Researcher: The target is a DUF1491 family protein from Hyphomicrobiales: MRLKSSIFVSALIRKLGNEGAFCCVLNKGAEEAGAIFVCHNKSRDNNDFYGPVSQSLLPEHHQHDRYFELLNTAQSDAEISQCIEKQKRFDPDIWVVEIETSASLTDINIISHEE

The starting binder is a nanobody: QVQLVESGGGLVQPGGSLRLSCAASGFTLIRYAMGWFRQDPGKEREFVAALRGIYGRTAYADSVKGRFTISRDNAKNTLYLQMNNPKPEDTAVYYCARYDFGYGFDDEDSYDYWGQGTQVTVSS

Structure prediction before any mutation:
């Protein structure tokens, strides 16, 4: 069983805050199992958007871990807002976590797609 | 000691404008997300606007989008709410608040410090 989404989000924000990143929740999702999306604000008007990787795409022994994939890169603030609103229309119970830092996101597991 | 002091409230006519101020002390305003809420008597506080991050990104309640603008002056450690084209339904006590931790900018439980409020009355 995975950590509750609310617990994962609170732990992530605390850890990144301790590392000097500004973090906040842009949208509160379902406490137990709401899908988690991450907005990485790398610099002024420059955002990357990450979404959850399906558990069915993970090795069996990693199905309790949360993995993320890059959905959109180099989005303006207006474009990232549109990305978020699109996902919320599909599922209004998603979590959206904003991380403002110029550093790489090493605190979440990101699946790379052969690049 | 953290303090938030609102000012600038008063009577305003519909279609006019008013600017609210929130003077912050005991912390550096740019390091925190900040919000404006409002409250009618007997009701829960209602989210109005929030401002966050080094680049000053904003969020607004649908009811005030395009009419209200949140901003800050980091040198004066002061948060602002510019209220343009106010309507009678904007009549309320307005509070500024400091975001601590929580589940969204529109959730008052995410804020740890609050000012005492400033009354805004929009004439009918």
């Amino acid at each position: 069983m995975r950590l509750k989404s609310s617990i994962f989000v609170s732990a992530l924000i605390r850890k990144l805050g301790n590392e000097g990143a500004f973090c906040c929740v842009l949208n509160k999702g379902a406490e137990e199992a709401g899908a988690i999306f991450v907005c990485h604000n790398k610099s002024r008007d420059n955002n990357d958007f990450y979404g959850p990787v399906s558990q069915s795409l993970l090795p069996e022994h990693h199905q309790h871990d949360r993995y993320f994939e890059l959905l959109n890169t180099a989005q303006s603030d207006a474009e990232i807002s549109q990305c978020i609103e699109k996902q919320k229309r599909f599922d209004p119970d998603i979590w959206v976590v904003e991380i403002e830092t110029s550093a790489s996101l090493t605190d979440i597991n990101i699946i790379s797609h052969e690049e | 000691q953290v303090q938030l002091v609102e000012s600038g409230g008063g009577l305003v006519q519909p279609g006019g404008s008013l600017r609210l101020s929130c003077a912050a002390s005991g912390f550096t305003l740019i390091r925190y997300a900040m919000g404006w809420f409002r409250q009618d008597p007997g009701k829960e506080r209602e989210f109005v606007a929030a401002l966050r991050g080094i680049y000053g990104r904003t969020a607004y309640a649908d009811s005030v989008k395009g009419r209200f603008t949140i901003s800050r002056d980091n040198a004066k450690n002061t948060l602002y709410l510019q209220m343009n084209n106010p309507k009678p339904e904007d009549t309320a006590v307005y509070y500024c608040a400091r975001y601590d931790f929580g589940y969204g900018f529109d959730d008052e439980d995410s804020y740890d410090y609050w000012g005492q409020g400033t009354q805004v009355t929009v004439s009918s």

Where do they meet?

Modeller: Mainly along the target's strands. The binder's CDR2 loop faces target Phe22, Asn41, Glu98 and Glu100, while CDR3 lies along target Cys24 to Lys28. Numbering is sequential, not by an antibody scheme. All structures and outcomes here come from computation rather than measurement.

Researcher: The first design changes binder arginine 57 to glycine and aspartate 107 to serine. Arg57 hydrogen-bonds to target Asn41 and Asn47 and forms salt bridges with Asp77 and Glu98; Asp107 has no stable contact. Is predicted binding tighter or looser?

Modeller: Much looser, with no reliable placement on the target. Losing the arginine's polar network is the likely cause, though the mutations are not separated.

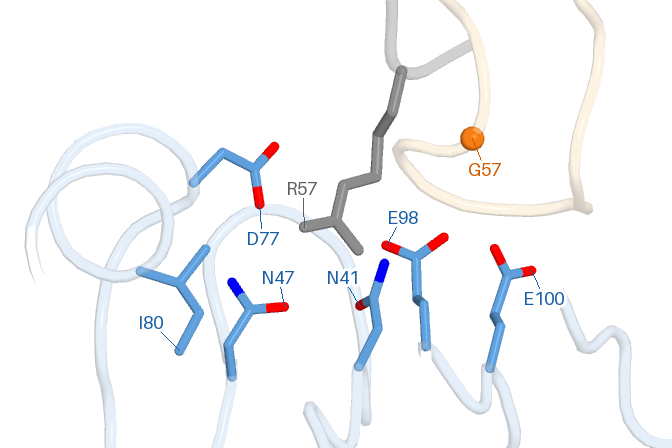
Arginine 57 to glycine, with the old side chain gray, the new orange, and target residues including Asn41, Asp77 and Glu98 blue. Dashes in these pictures mark polar contacts in a single prediction; the text counts only contacts that most of the models share.

Researcher: Take isoleucine 54 to threonine with glycine 102 to tyrosine. Ile54's backbone hydrogen-bonds to target Glu100, and Gly102 grazes target Val25. Does binding stay intact?

Modeller: Yes, and it is predicted to improve, making this the baseline, the design to beat. Thr54 keeps the backbone bond and adds its hydroxyl's bond to Glu100. Tyr102 rests against and hydrogen-bonds to target Arg14, and binder Tyr99 gains a bond to Val25's backbone. Either mutation could be responsible.

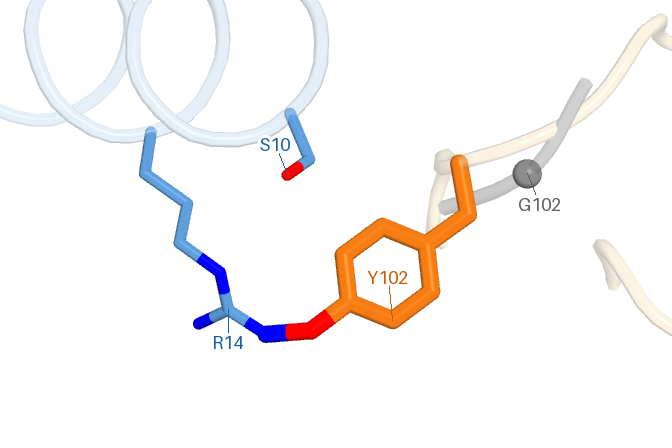
Glycine 102 to tyrosine, beside target Ser10 and Arg14.

Researcher: Would tyrosine 55 to phenylalanine with phenylalanine 105 to leucine be worse or better? Tyr55 lies against target Ser43, Arg44 and Glu100, and Phe105 against target Cys24 and Leu26.

Modeller: Better, by prediction, and both join the baseline. Phe55 keeps those contacts and adds target Asn41. Leu105 makes a backbone-to-backbone hydrogen bond with target Val25, and binder Tyr102 picks up target Ile13. The leucine may help CDR3 settle along the strand, but its share is not isolated.

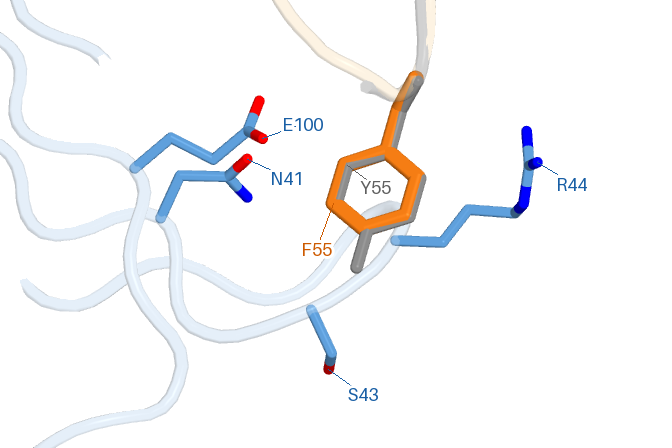
Tyrosine 55 to phenylalanine, among target Asn41, Ser43, Arg44 and Glu100.

Researcher: Does glycine 53 to serine with threonine 54 to methionine undermine the baseline? Gly53 skims target Phe22 and Glu100, and Thr54 hydrogen-bonds to Glu100.

Modeller: Yes, severely, in the prediction. Ser53 bonds to Glu100, while Met54 meets Phe22 and keeps the backbone bond. However, the threonine's hydroxyl is gone, and binder Arg52 loses contact with Phe22. The added bulk may crowd this turn.

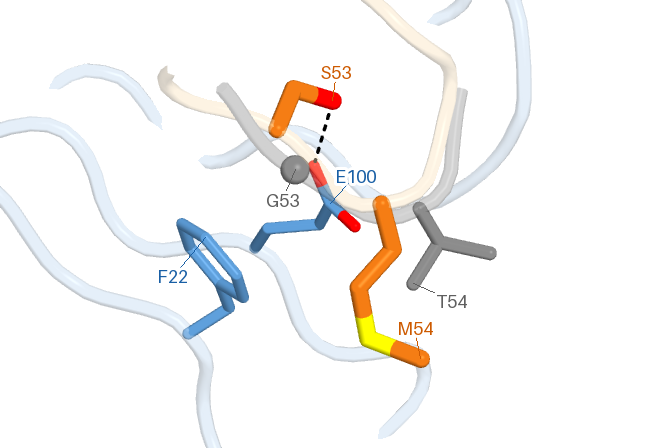
Glycine 53 to serine and threonine 54 to methionine, near target Phe22 and Glu100.

Researcher: Would it bind better or worse after tyrosine 103 to glycine and glycine 104 to aspartate? Tyr103 leans on target Lys28; Gly104 only brushes target Val25 and Lys28.

Modeller: Far worse, as computed. Asp104 hydrogen-bonds to Lys28's backbone, but Gly103 hardly reaches Val25, and binder Phe55 loses target Asn41. In this setting, the new bond apparently cannot repay the lost packing.

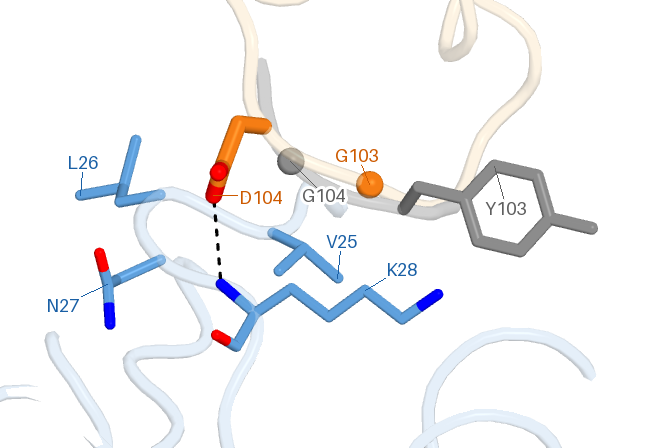
Tyrosine 103 to glycine and glycine 104 to aspartate, along target Val25 to Lys28.

Researcher: Consider glycine 53 to leucine, phenylalanine 55 to tryptophan and arginine 57 to alanine. Gly53 sits near target Phe22, Phe55 contacts target Asn41, Ser43, Arg44 and Glu100, and Arg57 pairs with target Glu98. Tighter or looser?

Modeller: Far looser is the prediction, and no dependable complex emerges. Crowding and a lost salt bridge are both plausible, but there are no contacts to judge by.

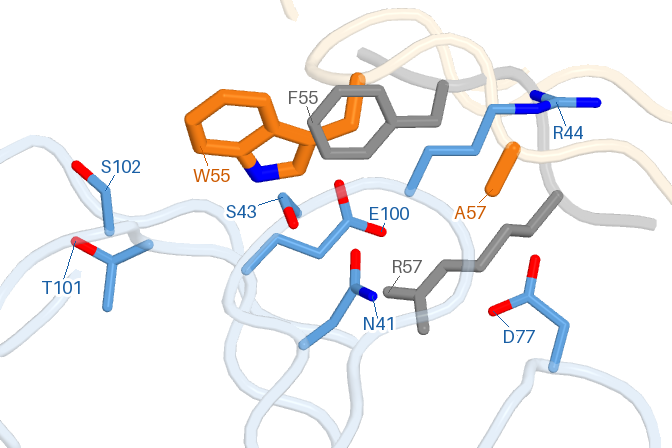
Phenylalanine 55 to tryptophan and arginine 57 to alanine, with target Asn41, Arg44, Asp77 and Glu100.

Researcher: Does arginine 52 to tyrosine with threonine 54 to aspartate leave binding intact? Arg52 touches target Phe22 and Cys24 and salt-bridges to Glu98; Thr54 bonds to target Glu100.

Modeller: No, modelled binding is badly impaired. Tyr52 lies against target Phe22, Cys24, Leu26 and Glu98 but cannot form the salt bridge. Asp54 keeps the backbone bond while placing negative charge beside Glu100. Both probably suit this acidic patch poorly.

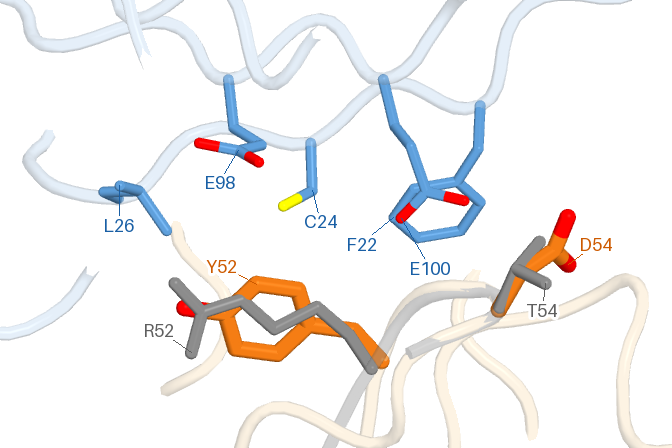
Arginine 52 to tyrosine and threonine 54 to aspartate, facing target Phe22, Glu98 and Glu100.

Researcher: Suppose glycine 53 goes to arginine and phenylalanine 55 to serine. Gly53 lightly meets target Phe22 and Glu100, while Phe55 spans target Asn41, Ser43, Arg44 and Glu100. Worse or better?

Modeller: Much worse, with no trustworthy binding position predicted. Even near an acid, arginine may not fit where glycine sits, and serine offers little packing surface. Neither explanation is tested alone.

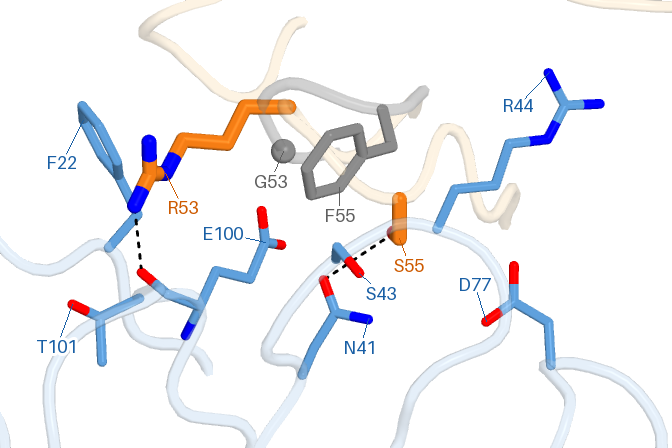
Glycine 53 to arginine and phenylalanine 55 to serine, near target Phe22, Ser43, Arg44 and Glu100.

Researcher: Does arginine 57 to tyrosine with tyrosine 99 to phenylalanine undermine the baseline? Arg57 engages target Asn41, Asn47 and Glu98; Tyr99 touches target Cys24 and bonds to Val25's backbone.

Modeller: Yes, the computed loss is large. Tyr57 hydrogen-bonds to target Asp77, but the Glu98 salt bridge disappears. Phe99 still touches Cys24 yet lacks the hydroxyl for Val25, and binder Leu105 loses its Val25 bond too. Both loops seem to give up an anchor.

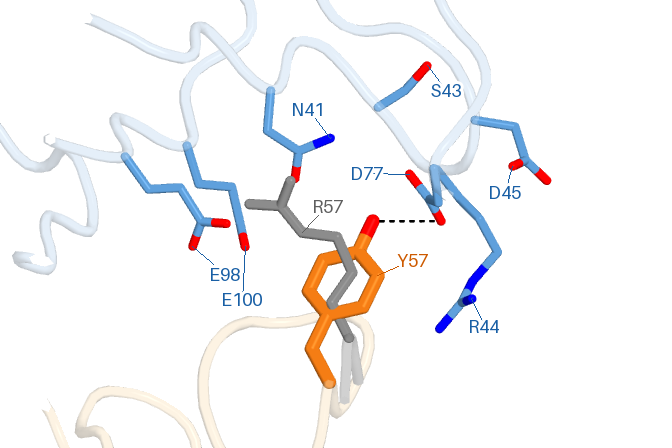
Arginine 57 to tyrosine, with target Asn41, Asp77, Glu98 and Glu100.

Researcher: Is binding better or worse after arginine 31 to glycine and arginine 57 to glycine? Arg31 only grazes target Phe22, while Arg57 holds target Asn41, Asn47 and Glu98.

Modeller: Far worse, the prediction says. Gly31 remains marginal, and Gly57 makes no lasting contact. Arg57 looks like the costlier loss, since its interactions vanish while little changes at position 31.

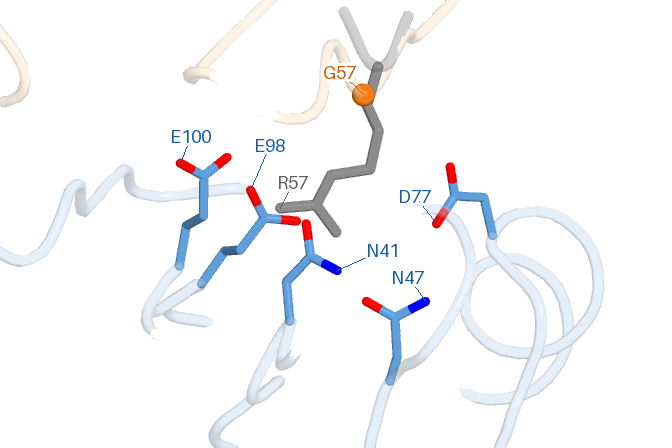
Arginine 57 to glycine, near target Asn41, Asn47, Asp77 and Glu98.

Researcher: What about threonine 54 to leucine with leucine 105 to tyrosine? Thr54 bonds to target Glu100, and Leu105's backbone to target Val25. Tighter or looser?

Modeller: Much looser as modelled, and the binder shifts position. Leu54 retains only the backbone bond to Glu100. Tyr105 rests on target Leu26 without the Val25 bond. The missing hydrogen bonds, or the ring's bulk, may explain the shift.

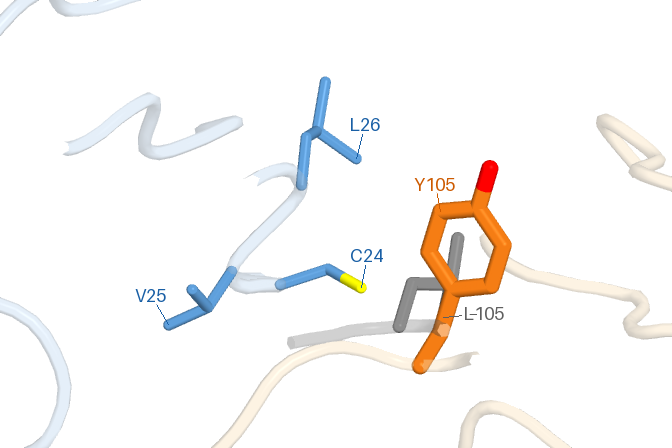
Leucine 105 to tyrosine, beside target Cys24, Val25 and Leu26.

Researcher: Does binding survive glycine 53 to phenylalanine with tyrosine 102 to tryptophan? Gly53 brushes target Phe22 and Glu100; Tyr102 now sits against target Ile13 and Cys24.

Modeller: No, it is predicted to suffer greatly, and the binder finds no convincing placement. Every replacement of Gly53 accompanies a large loss, suggesting a need for glycine's size or backbone flexibility, though each comes with other mutations.

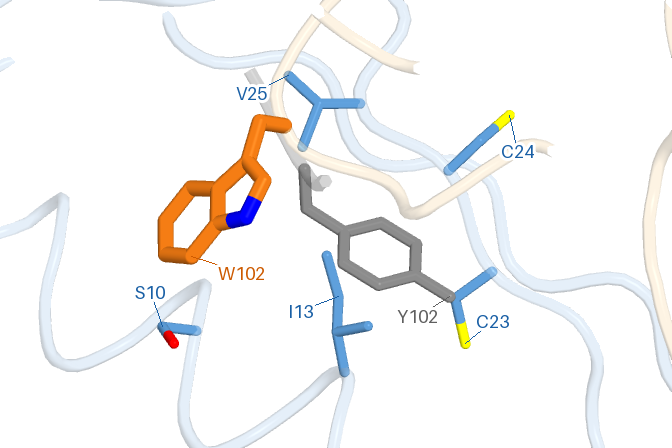
Tyrosine 102 to tryptophan, near target Ser10, Ile13 and Cys24.

Researcher: Would arginine 52 to asparagine with arginine 57 to serine be worse or better? Both arginines salt-bridge to target Glu98.

Modeller: Far worse by computation, with no credible bound arrangement. Short, neutral side chains presumably lack the reach and charge that this acidic patch favors.

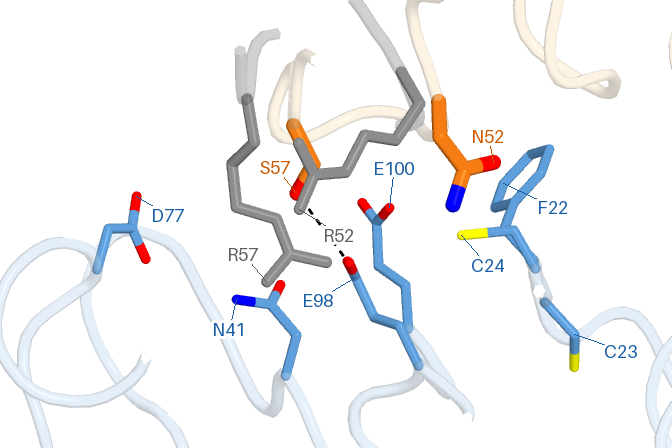
Arginine 52 to asparagine and arginine 57 to serine, with target Phe22, Asn41, Asp77 and Glu98.

Researcher: Do tyrosine 103 to glycine, glycine 104 to aspartate and aspartate 106 to histidine undermine the baseline? Tyr103 contacts target Lys28, Gly104 skims target Val25 and Lys28, and Asp106 has no steady partner.

Modeller: No, they build on it, improving predicted binding, and all are carried forward. Gly103 scarcely meets Val25, but Asp104 nestles against target Asn27 and Lys28 and bonds to Lys28's backbone. His106 bonds to the backbone of target Leu26.

The same mutations at 103 and 104 fare far worse without His106, so that mutation makes the difference in this context. It may secure the loop through its new bond, or remove repulsion between binder Asp104 and Asp106.

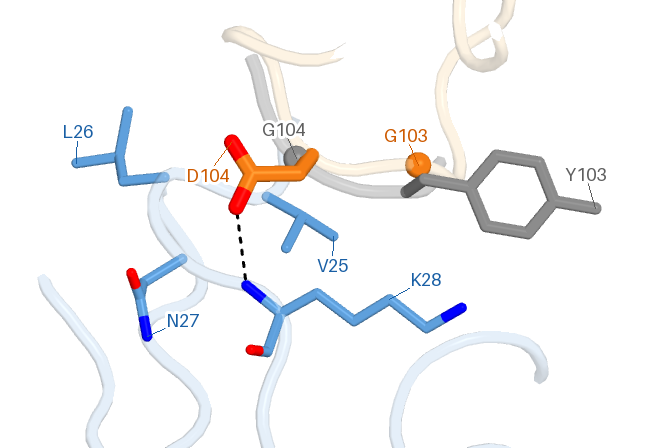
Tyrosine 103 to glycine and glycine 104 to aspartate, beside target Val25, Leu26, Asn27 and Lys28.

Researcher: Is binding better or worse after arginine 31 to leucine and phenylalanine 55 to glutamate? Arg31 grazes target Phe22; Phe55 covers target Ser43, Arg44 and Glu100.

Modeller: Neither; it is expected to be similar, so the baseline stays. Leu31 remains peripheral. Glu55 still touches Ser43 and Arg44, bonds to Arg44's backbone, and uses its own backbone to bond to Glu100. Those gains may offset its like charge near Glu100 and binder Arg57's lost bond to target Asn41.

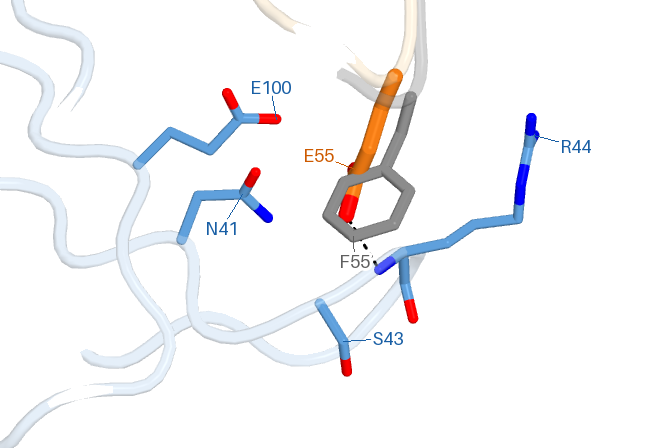
Phenylalanine 55 to glutamate, among target Asn41, Ser43, Arg44 and Glu100.

Researcher: Take glycine 103 to tyrosine with leucine 105 to phenylalanine. Gly103 hardly contacts target Val25, while Leu105 bonds to it backbone to backbone. Tighter or looser?

Modeller: Much looser, in the prediction. Tyr103 reaches target Trp95, and Phe105 lies against target Cys24 and Leu26 while keeping the Val25 bond. These contacts do not explain the loss. Both are starting residues, so perhaps the altered loop no longer accommodates one or both.

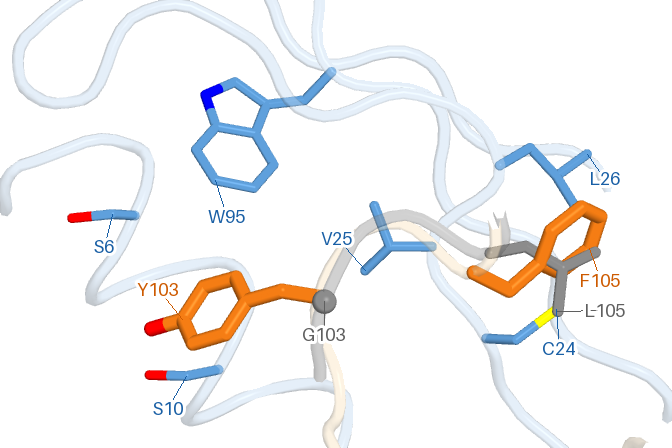
Glycine 103 to tyrosine and leucine 105 to phenylalanine, with target Cys24, Val25, Leu26 and Trp95.

Researcher: Which design is best overall?

Modeller: The one carrying Thr54, Phe55, Tyr102, Gly103, Asp104, Leu105 and His106, predicted to bind far better than the start: QVQLVESGGGLVQPGGSLRLSCAASGFTLIRYAMGWFRQDPGKEREFVAALRGTFGRTAYADSVKGRFTISRDNAKNTLYLQMNNPKPEDTAVYYCARYDFYGDLHDEDSYDYWGQGTQVTVSS

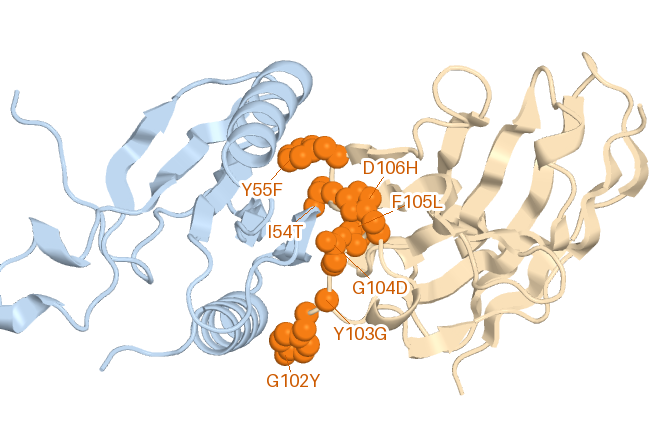
The final complex, with the target pale blue, the binder pale orange and side chains that differ from the start as orange spheres.

Researcher: What does this target want from a binder?

Modeller: In CDR2, the predictions favor long, positive side chains at 52 and 57, facing the acidic patch around target Glu98, with glycine at 53 and a small hydrogen-bond donor at 54 for target Glu100. Position 55 seems more tolerant, with phenylalanine or glutamate covering target Ser43 and Arg44.

In CDR3, they favor Tyr102 against the target helix at Ser10 and Ile13, and hydrogen bonds to the target's backbone: Tyr99 and Leu105 to Val25, His106 to Leu26, and Asp104 to Lys28.

They disfavor removing either CDR2 arginine, enlarging 53, placing bulky or acidic residues at 54, putting rings at 105, and adopting Gly103 and Asp104 without His106. Because the mutations come in groups, most of these single-position preferences remain inferences.